Side-chain replacements in a nanobody designed against the ATP synthase epsilon chain

The target was the ATP synthase epsilon chain from Eubacteriales: MSNTFTVNIISPGKEPFIAEVESLTTVLEDGEIEFQADHAAIIVSTIPTTTIIKSGEKRENFFTSSGIIYFKDNVLKFCCDAFERSSEIDVIRAENSKKRAEERIKKAVNIDIERAKRSLARANARLNTSNK

The starting nanobody, numbered sequentially along its chain, was: QVQLVESGGGLVQAGGSLRLSCAASGRTFSINAMAWFRQAPGKEREFVAAVNSGGSTDYADSVKGRFTISRDNAKNTVFLQMNSLKPEDTAVYYCAATSGPWDDDDAEDYQYWGQGTQVTVSS

Predicted starting complex, target first:
């Protein structure tokens, strides 16, 4: 018998991803976390990363932005600003965002460096996800 | 196609307040986020604030605590309440909108732009 739980990934303006899955792996500020069926109730914040979902033989990779995971009663809700399957990622846009962020950080004058670093993190997470 | 029209700009003394509004019309059902950018003479356009259709907001550090962005999704209108205005806030303020994923404050990721409204803060 397989142990599964419900995953519901939600972002504004996009249809939710809803599935029965065996595991979800993502990244918090302090490290990687994996959810499986009957995981204890928890609320955590995520950082931009590749989120990995496994069900049987299938593995799906998503870019997920910063968000909140709420797991309770064998249901995981992942509310984030954006999520994209690896196949949906606009690689050219992500590359351009990375380049602009890197140039802003390199100049380091009359710019918001912390905002540029956040943009770089999102761009890198998208590019890393698109390679999988 | 989406059209954006800003209003509410003008001349105000330092310490004063203004409220900008931006109304979207056209194919507005696809708008995921709306934002304000500003540009002072001789400077690059810079991000001010954004709000998505889910109500999540972001602000430039230079305006946090002084400016508040809000959105009326029913009318596809975004507002910028600007308090404690400083001469450094003098700029043309632009409304922008995107139909793409919103998690970016880069002007190049916004597809639709208004014509801008002048805000002048006198000392």
């Amino acid at each position: 018998m397989s142990n599964t739980f419900t995953v519901n990934i939600i972002s504004p303006g996009k249809e939710p991803f809803i599935a029965e899955v065996e595991s979800l792996t993502t990244v918090l500020e302090d490290g990687e976390i994996e959810f499986q069926a009957d995981h204890a109730a928890i609320i955590v914040s995520t950082i931009p990363t590749t989120t990995i979902i496994k069900s049987g033989e299938k593995r799906e990779n998503f870019f997920t932005s910063s968000g909140i995971i709420y797991f309770k009663d064998n249901v995981l809700k992942f509310c984030c600003d954006a999520f994209e399957r690896s196949s949906e990622i606009d690689v050219i846009r992500a590359e351009n965002s990375k380049k602009r962020a890197e140039e802003r950080i390199k100049k380091a004058v009359n710019i918001d460096i912390e905002r540029a670093k956040r943009s770089l993190a999102r761009a890198n997470a998208r590019l890393n996800t698109s390679n999988k | 196609q989406v059209q954006l029209v800003e209003s509410g700009g003008g001349l105000v003394q330092a310490g004063g307040s203004l409220r900008l509004s931006c109304a979207a019309s056209g194919r507005t059902f696809s708008i995921n986020a709306m934002a304000w950018f500003r540009q002072a003479p001789g400077k690059e356009r810079e991000f001010v604030a954004a709000v998505n259709s889910g109500g999540s907001t972001d602000y430039a550090d230079s305006v946090k605590g002084r400016f508040t962005i809000s959105r009326d999704n029913a009318k596809n209108t975004v507002f910028l309440q600007m308090n404690s205005l400083k001469p450094e806030d003098t700029a043309v303020y632009y409304c922008a909108a995107t139909s793409g994923p919103w998690d970016d404050d880069d002007a190049e990721d916004y597809q639709y732009w208004g014509q801008g409204t002048q805000v002048t803060v006198s000392s």

All structures and outcomes were computed, with each design assessed at its predicted interface, and none was measured.

The first candidate carried D104→E and D106→F in the binder's CDR3. D104 had grazed target R93 and R122, while D106 formed salt bridges with target R100 and R104. The predicted outcome was a loss of affinity. No reliable pose emerged, perhaps because phenylalanine could not pair with the arginines' charge.

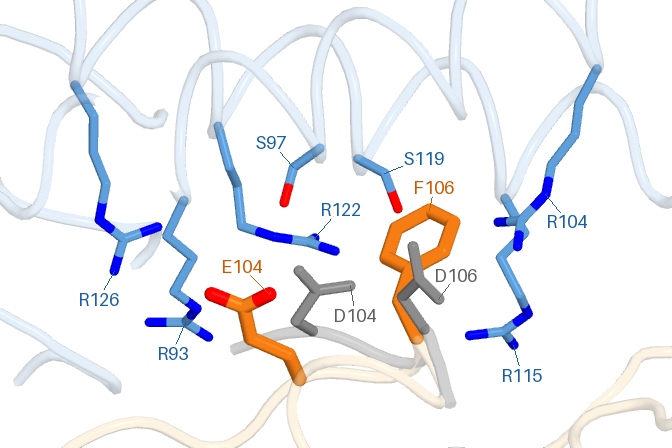
D104→E and D106→F overlaid on the parent pose near target R93, R104 and R122, with old side chains gray, new ones orange and target residues blue. The close-ups each come from a single predicted structure, whose polar contacts are dashed; the description keeps to bonds found in a majority of the models.

P101→Q and D103→V also lay in CDR3. P101 had brushed target A82, E84, R93 and R126, and D103 had a backbone hydrogen bond to target R122 and a salt bridge with R126. With both introduced, modelled binding weakened. The placement became uncertain, possibly through losing proline's rigidity or aspartate's charge.

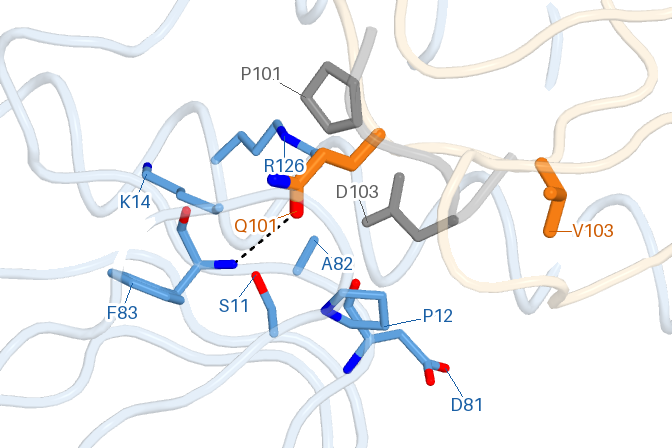
P101→Q and D103→V with target A82, F83 and R126.

W102→E exchanged a CDR3 tryptophan that only skimmed target D81. Binding dropped, according to the model, and no dependable pose remained. So slight a contact explained little, although an acid near D81 might have been repelled.

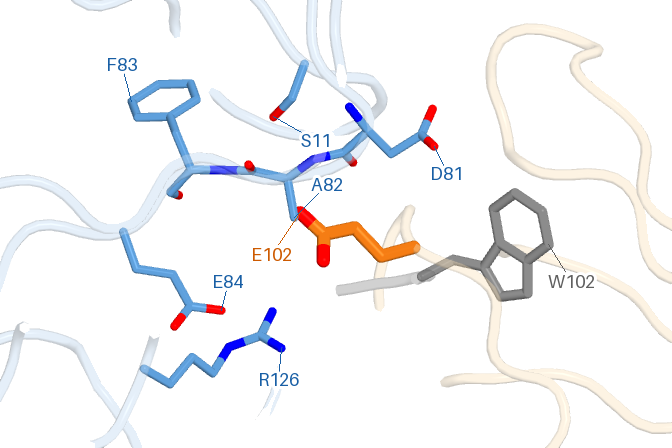
W102→E overlaid on the parent pose near target D81 and E84.

N32→T, in CDR1 at the fringe of target P12 and G13, was paired with P101→E, which lightly touched target A82, E84, R93 and R126. The pair was predicted to weaken the interaction. The complex could not be modelled with confidence, and the faint original contacts offered no clear reason.

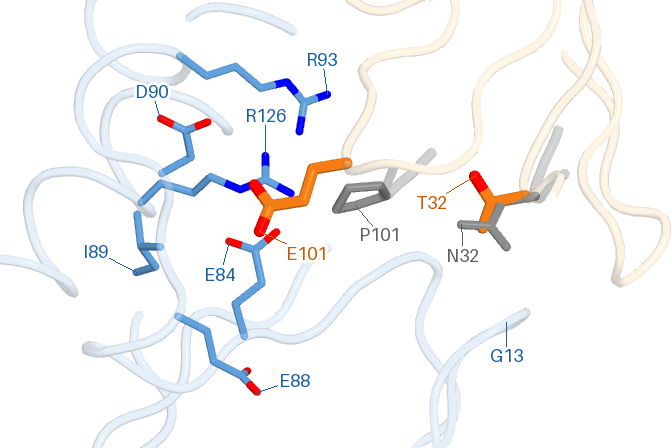
N32→T and P101→E overlaid on the parent pose near target G13, E84 and R93.

S56→I altered a CDR2 residue just reaching target D81, and D104→G removed the acid beside target R93 and R122. The computed verdict was detrimental. No convincing pose was found; glycine may have loosened the loop, or isoleucine may have suited its charged neighbor poorly.

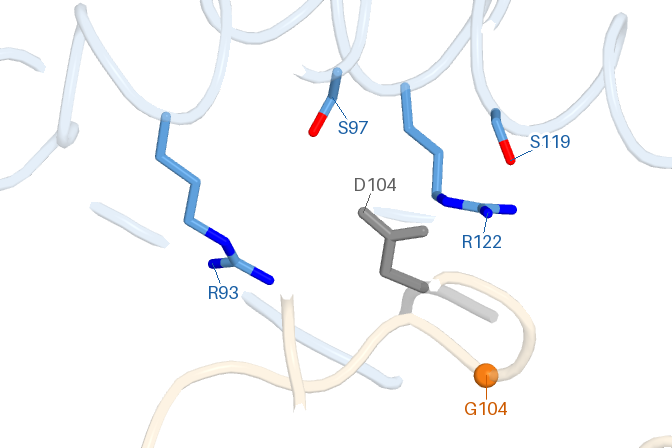
D104→G overlaid on the parent pose near target R93 and R122.

P101→T and D106→S replaced the proline bordering target E84 and the aspartate paired with target R100 and R104. Predicted affinity fell, again without a trustworthy pose. Both replacements tried at binder position 106 had removed its charge, but neither was tested alone.

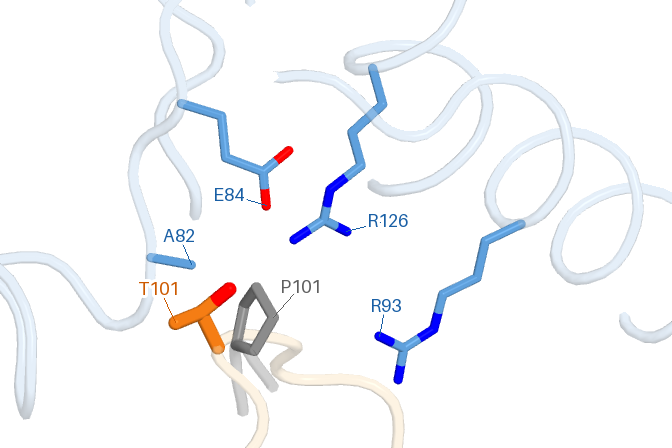
P101→T with target A82, E84, R93 and R126.

S56→R revisited the serine at the edge of target D81, while D109→E lengthened a CDR3 acid paired with target R93. With these introduced, modelled binding improved greatly. R56 packed against D81 and formed a salt bridge with it, E109 bridged both R93 and target R100, and binder D104 gained a salt bridge with target R122. Longer side chains probably brought complementary charges within reach, although the credit could not be divided. This candidate became the parent sequence.

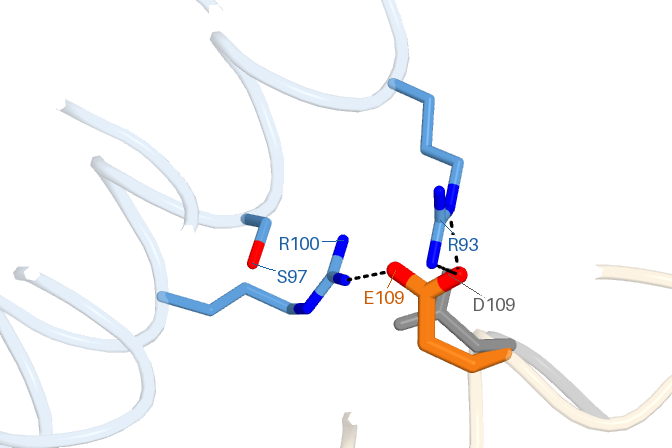
D109→E with target R93, S97 and R100.

W102→E was tried on the new parent, where the tryptophan still only grazed target D81. Binding dropped sharply in the model, and the pose was unresolved. The added salt bridges evidently could not compensate for the replacement.

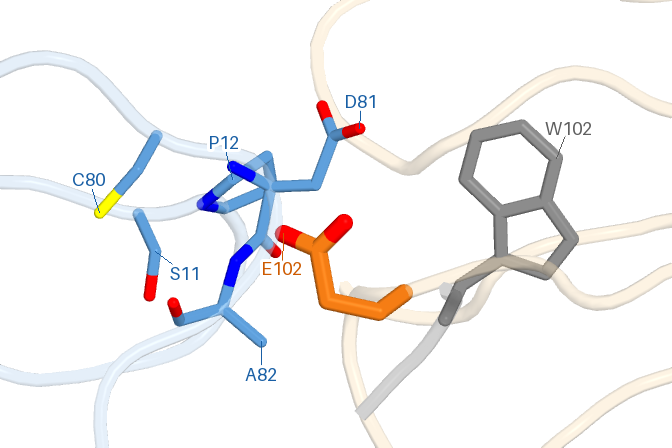
W102→E overlaid on the parent pose near target P12, D81 and A82.

P101→N and D103→K changed the proline skirting target E84 and the aspartate engaging target R122 and R126. They were predicted to weaken the interaction severely. No credible pose resulted, plausibly because lysine brought positive charge toward the arginines, though losing proline may also have mattered.

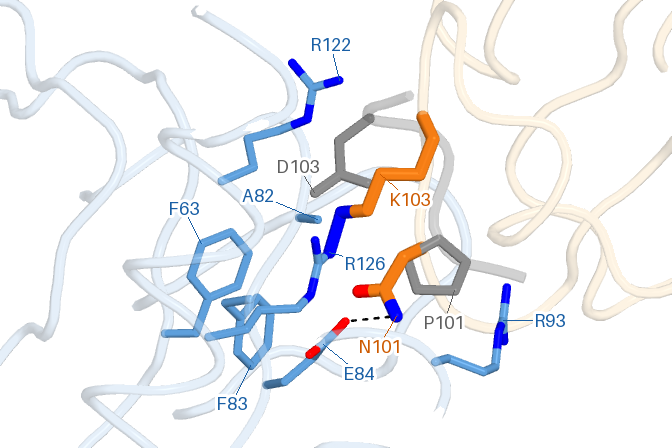
P101→N and D103→K with target E84, R122 and R126.

D58→Y in CDR2 and D103→Q replaced acids that formed salt bridges with target R115 and R126, respectively. The computed verdict was strongly detrimental. The binder had no well-defined position, consistent with neutral side chains holding this basic surface poorly.

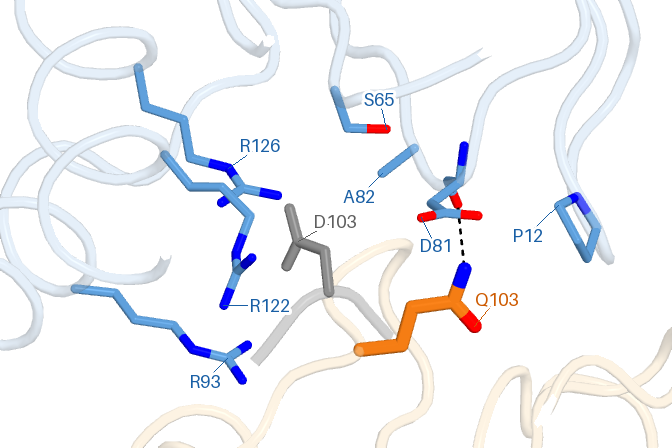
D103→Q with target R93, R122 and R126.

S53→W enlarged a CDR2 residue that lay lightly against target P12 and G13. The prediction was a loss of affinity. Tryptophan did pack on both residues, so the contacts did not explain the result; its bulk may have been awkward against this target loop.

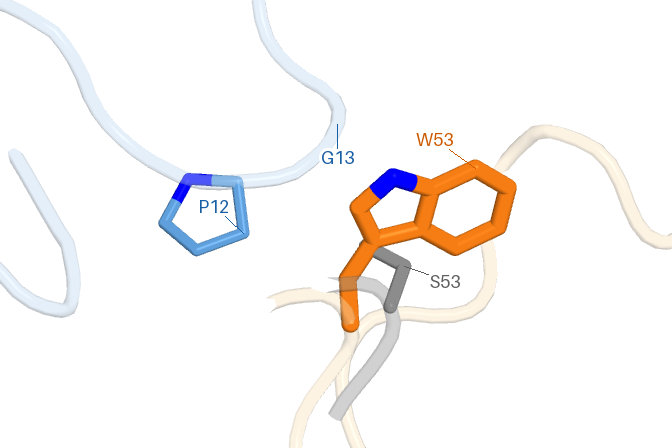
S53→W with target P12 and G13.

G100→D added a side chain at a CDR3 position with no consistent target contact. Once it was introduced, modelled binding improved. Binder D100 formed a salt bridge and a backbone hydrogen bond with target R93. The pose shifted, bringing binder W102 against target R93, A94 and R126, while binder D104 lost its bridge to R122. The new charge pair and better-seated tryptophan probably outweighed that loss, and the replacement was carried forward.

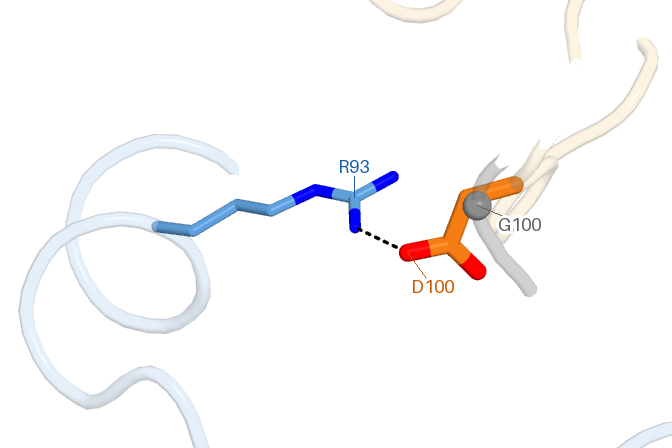
G100→D with target R93.

W102→E was then applied to a tryptophan that hydrogen-bonded to target E84 and packed on target D90, R93, A94 and R126. Predicted binding fell steeply, leaving no reliable pose. Glutamate lacked the broad ring and hydrogen-bond donor, and could have been repelled by the target's nearby acids, as in the earlier attempts.

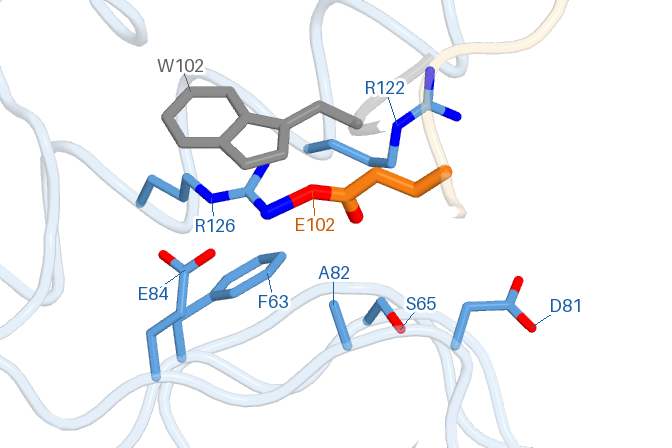
W102→E with target D81, E84 and R126.

D104→P and E108→T removed CDR3 acids, the former now bridging target R115 and the latter resting against target R100. Together they strengthened the predicted interaction. P104 only brushed target R122, and T108 made no lasting contact. Binder D105, however, gained a salt bridge and a backbone hydrogen bond with target R100, and framework D61 packed on target I111, while binder D58 and E109 lost their bridges to R115 and R100, respectively. Proline may have stiffened the loop favorably, but neither replacement was isolated. Both entered the parent sequence.

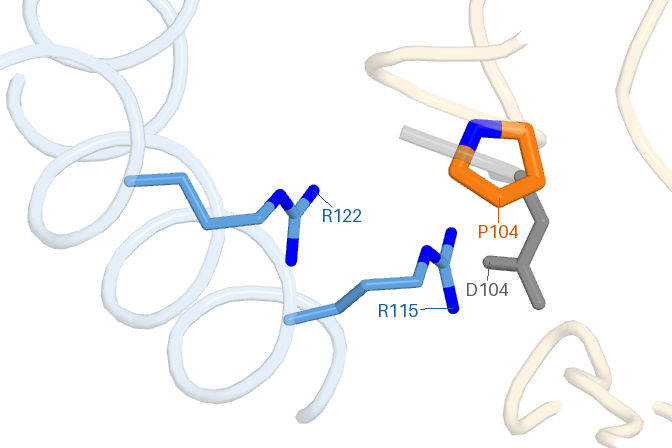
D104→P with target R115 and R122.

D103→E and D105→E lengthened central CDR3 acids. D103 had hydrogen-bonded to target S97 and S119 and bridged R122, while D105 bridged target R100, R104 and R115. The computed verdict was heavily detrimental. E103 lost the S97 bond, E105 kept a salt bridge only to R104, and binder W102 lost a backbone hydrogen bond to R122. Binder E109 regained target R100, but the longer acids apparently fitted poorly despite their unchanged charge.

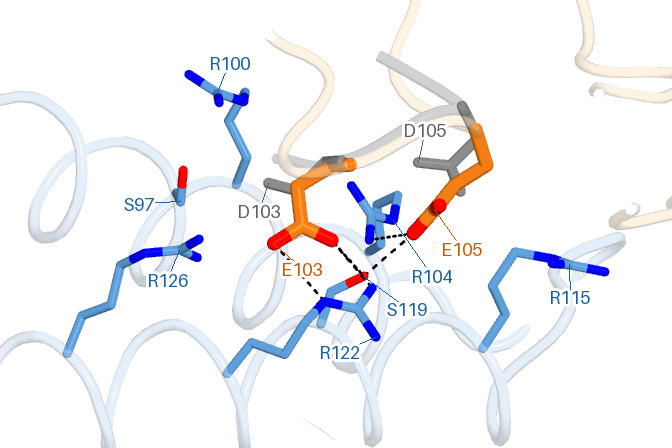
D103→E and D105→E with target S97, R100, R104, R115 and R122.

P101→Y and W102→E replaced the proline grazing target R93 and the tryptophan held among target E84, R93, A94, R122 and R126. A large loss of affinity was predicted, with no secure pose. W102→E had been damaging alone, so the tyrosine's effect could not be judged.

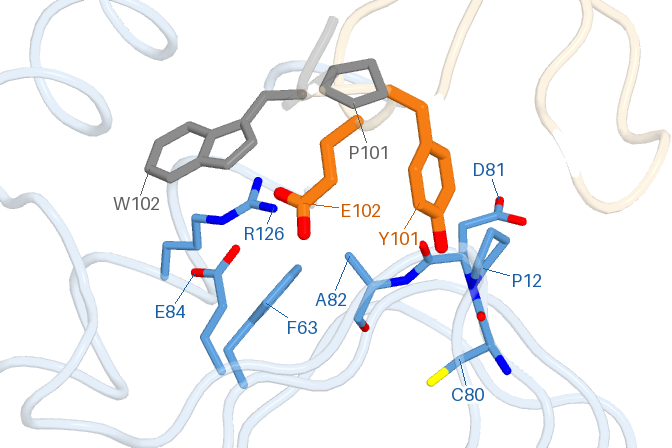
P101→Y and W102→E overlaid on the parent pose near target D81, E84 and R126.

R56→K and D58→E preserved the charges in CDR2. R56 had bridged target D81 while lying near the like-charged target R118, which D58 only just reached. With both introduced, modelled binding stayed about the same. K56 kept the D81 bridge, suggesting that either base could serve, and E58 bridged R118 without evident benefit. The parent sequence was retained.

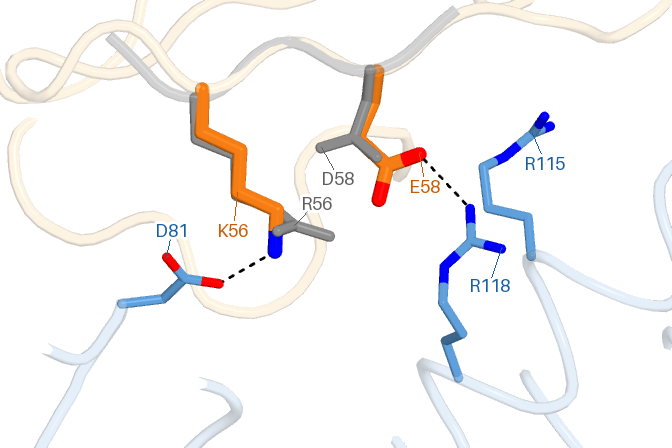
R56→K and D58→E with target D81, R115 and R118.

N32→D altered the CDR1 residue bordering target P12 and G13, and Y59→R a CDR2 residue with a backbone hydrogen bond to target R115. Binding declined in the model. D32 made no persistent contact, while R59 kept the backbone bond. Added positive charge near R115 was a possible cause, though the contacts did not establish it.

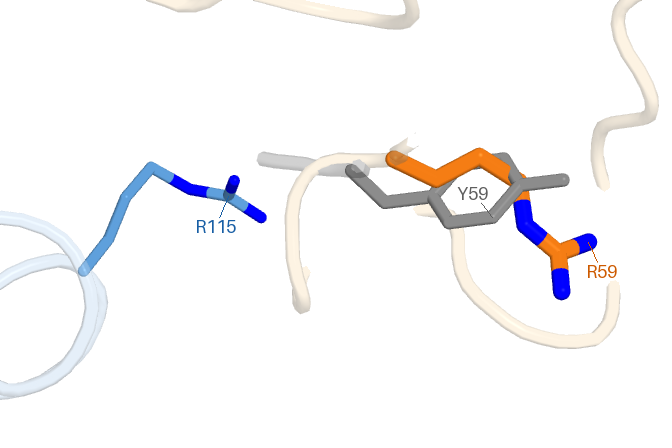
Y59→R with target R115.

The best design overall carried S56→R, G100→D, D104→P, E108→T and D109→E. It had a confidently modelled interface and was predicted to bind far better than the starting nanobody.

Its sequence was: QVQLVESGGGLVQAGGSLRLSCAASGRTFSINAMAWFRQAPGKEREFVAAVNSGGRTDYADSVKGRFTISRDNAKNTVFLQMNSLKPEDTAVYYCAATSDPWDPDDATEYQYWGQGTQVTVSS

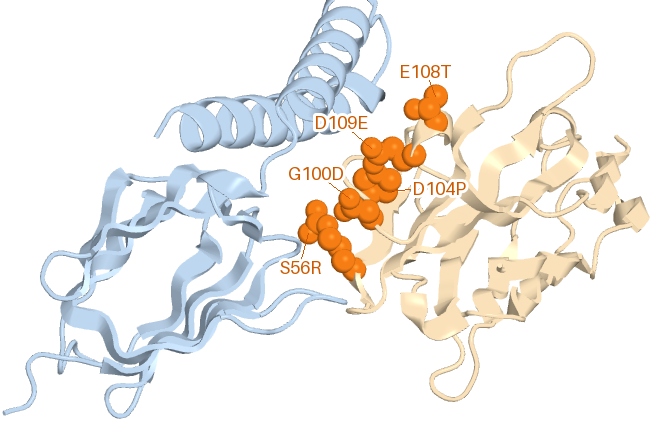
The final complex, with the target pale blue, the binder pale orange and side chains differing from the start shown as orange spheres.

Overall, the predictions favored an acidic CDR3 against the target's arginine-rich helices. Binder D100 and E109 paired with target R93, D103 with R122, D105 with R100, R104 and R115, and D106 with R100. Short aspartates were preferred at binder positions 103 and 105, at least when changed together, whereas the acids at 104 and 108 could be jointly replaced by proline and threonine. The models also favored tryptophan at 102, lying between target E84, A94 and the arginines, and a long basic side chain at 56, facing target D81. Binder F47 and Y59 held target R115, and D61 rested against target I111 and D112.

The predictions argued against glutamate at binder position 102 and tryptophan at 53. Candidates that replaced binder P101 or removed the charge of D103 or D106 also consistently fared worse, although each carried a second replacement. Additional contacts alone did not ensure better predicted binding, which appeared to depend on matching both the charge and the reach of each side chain to its partner.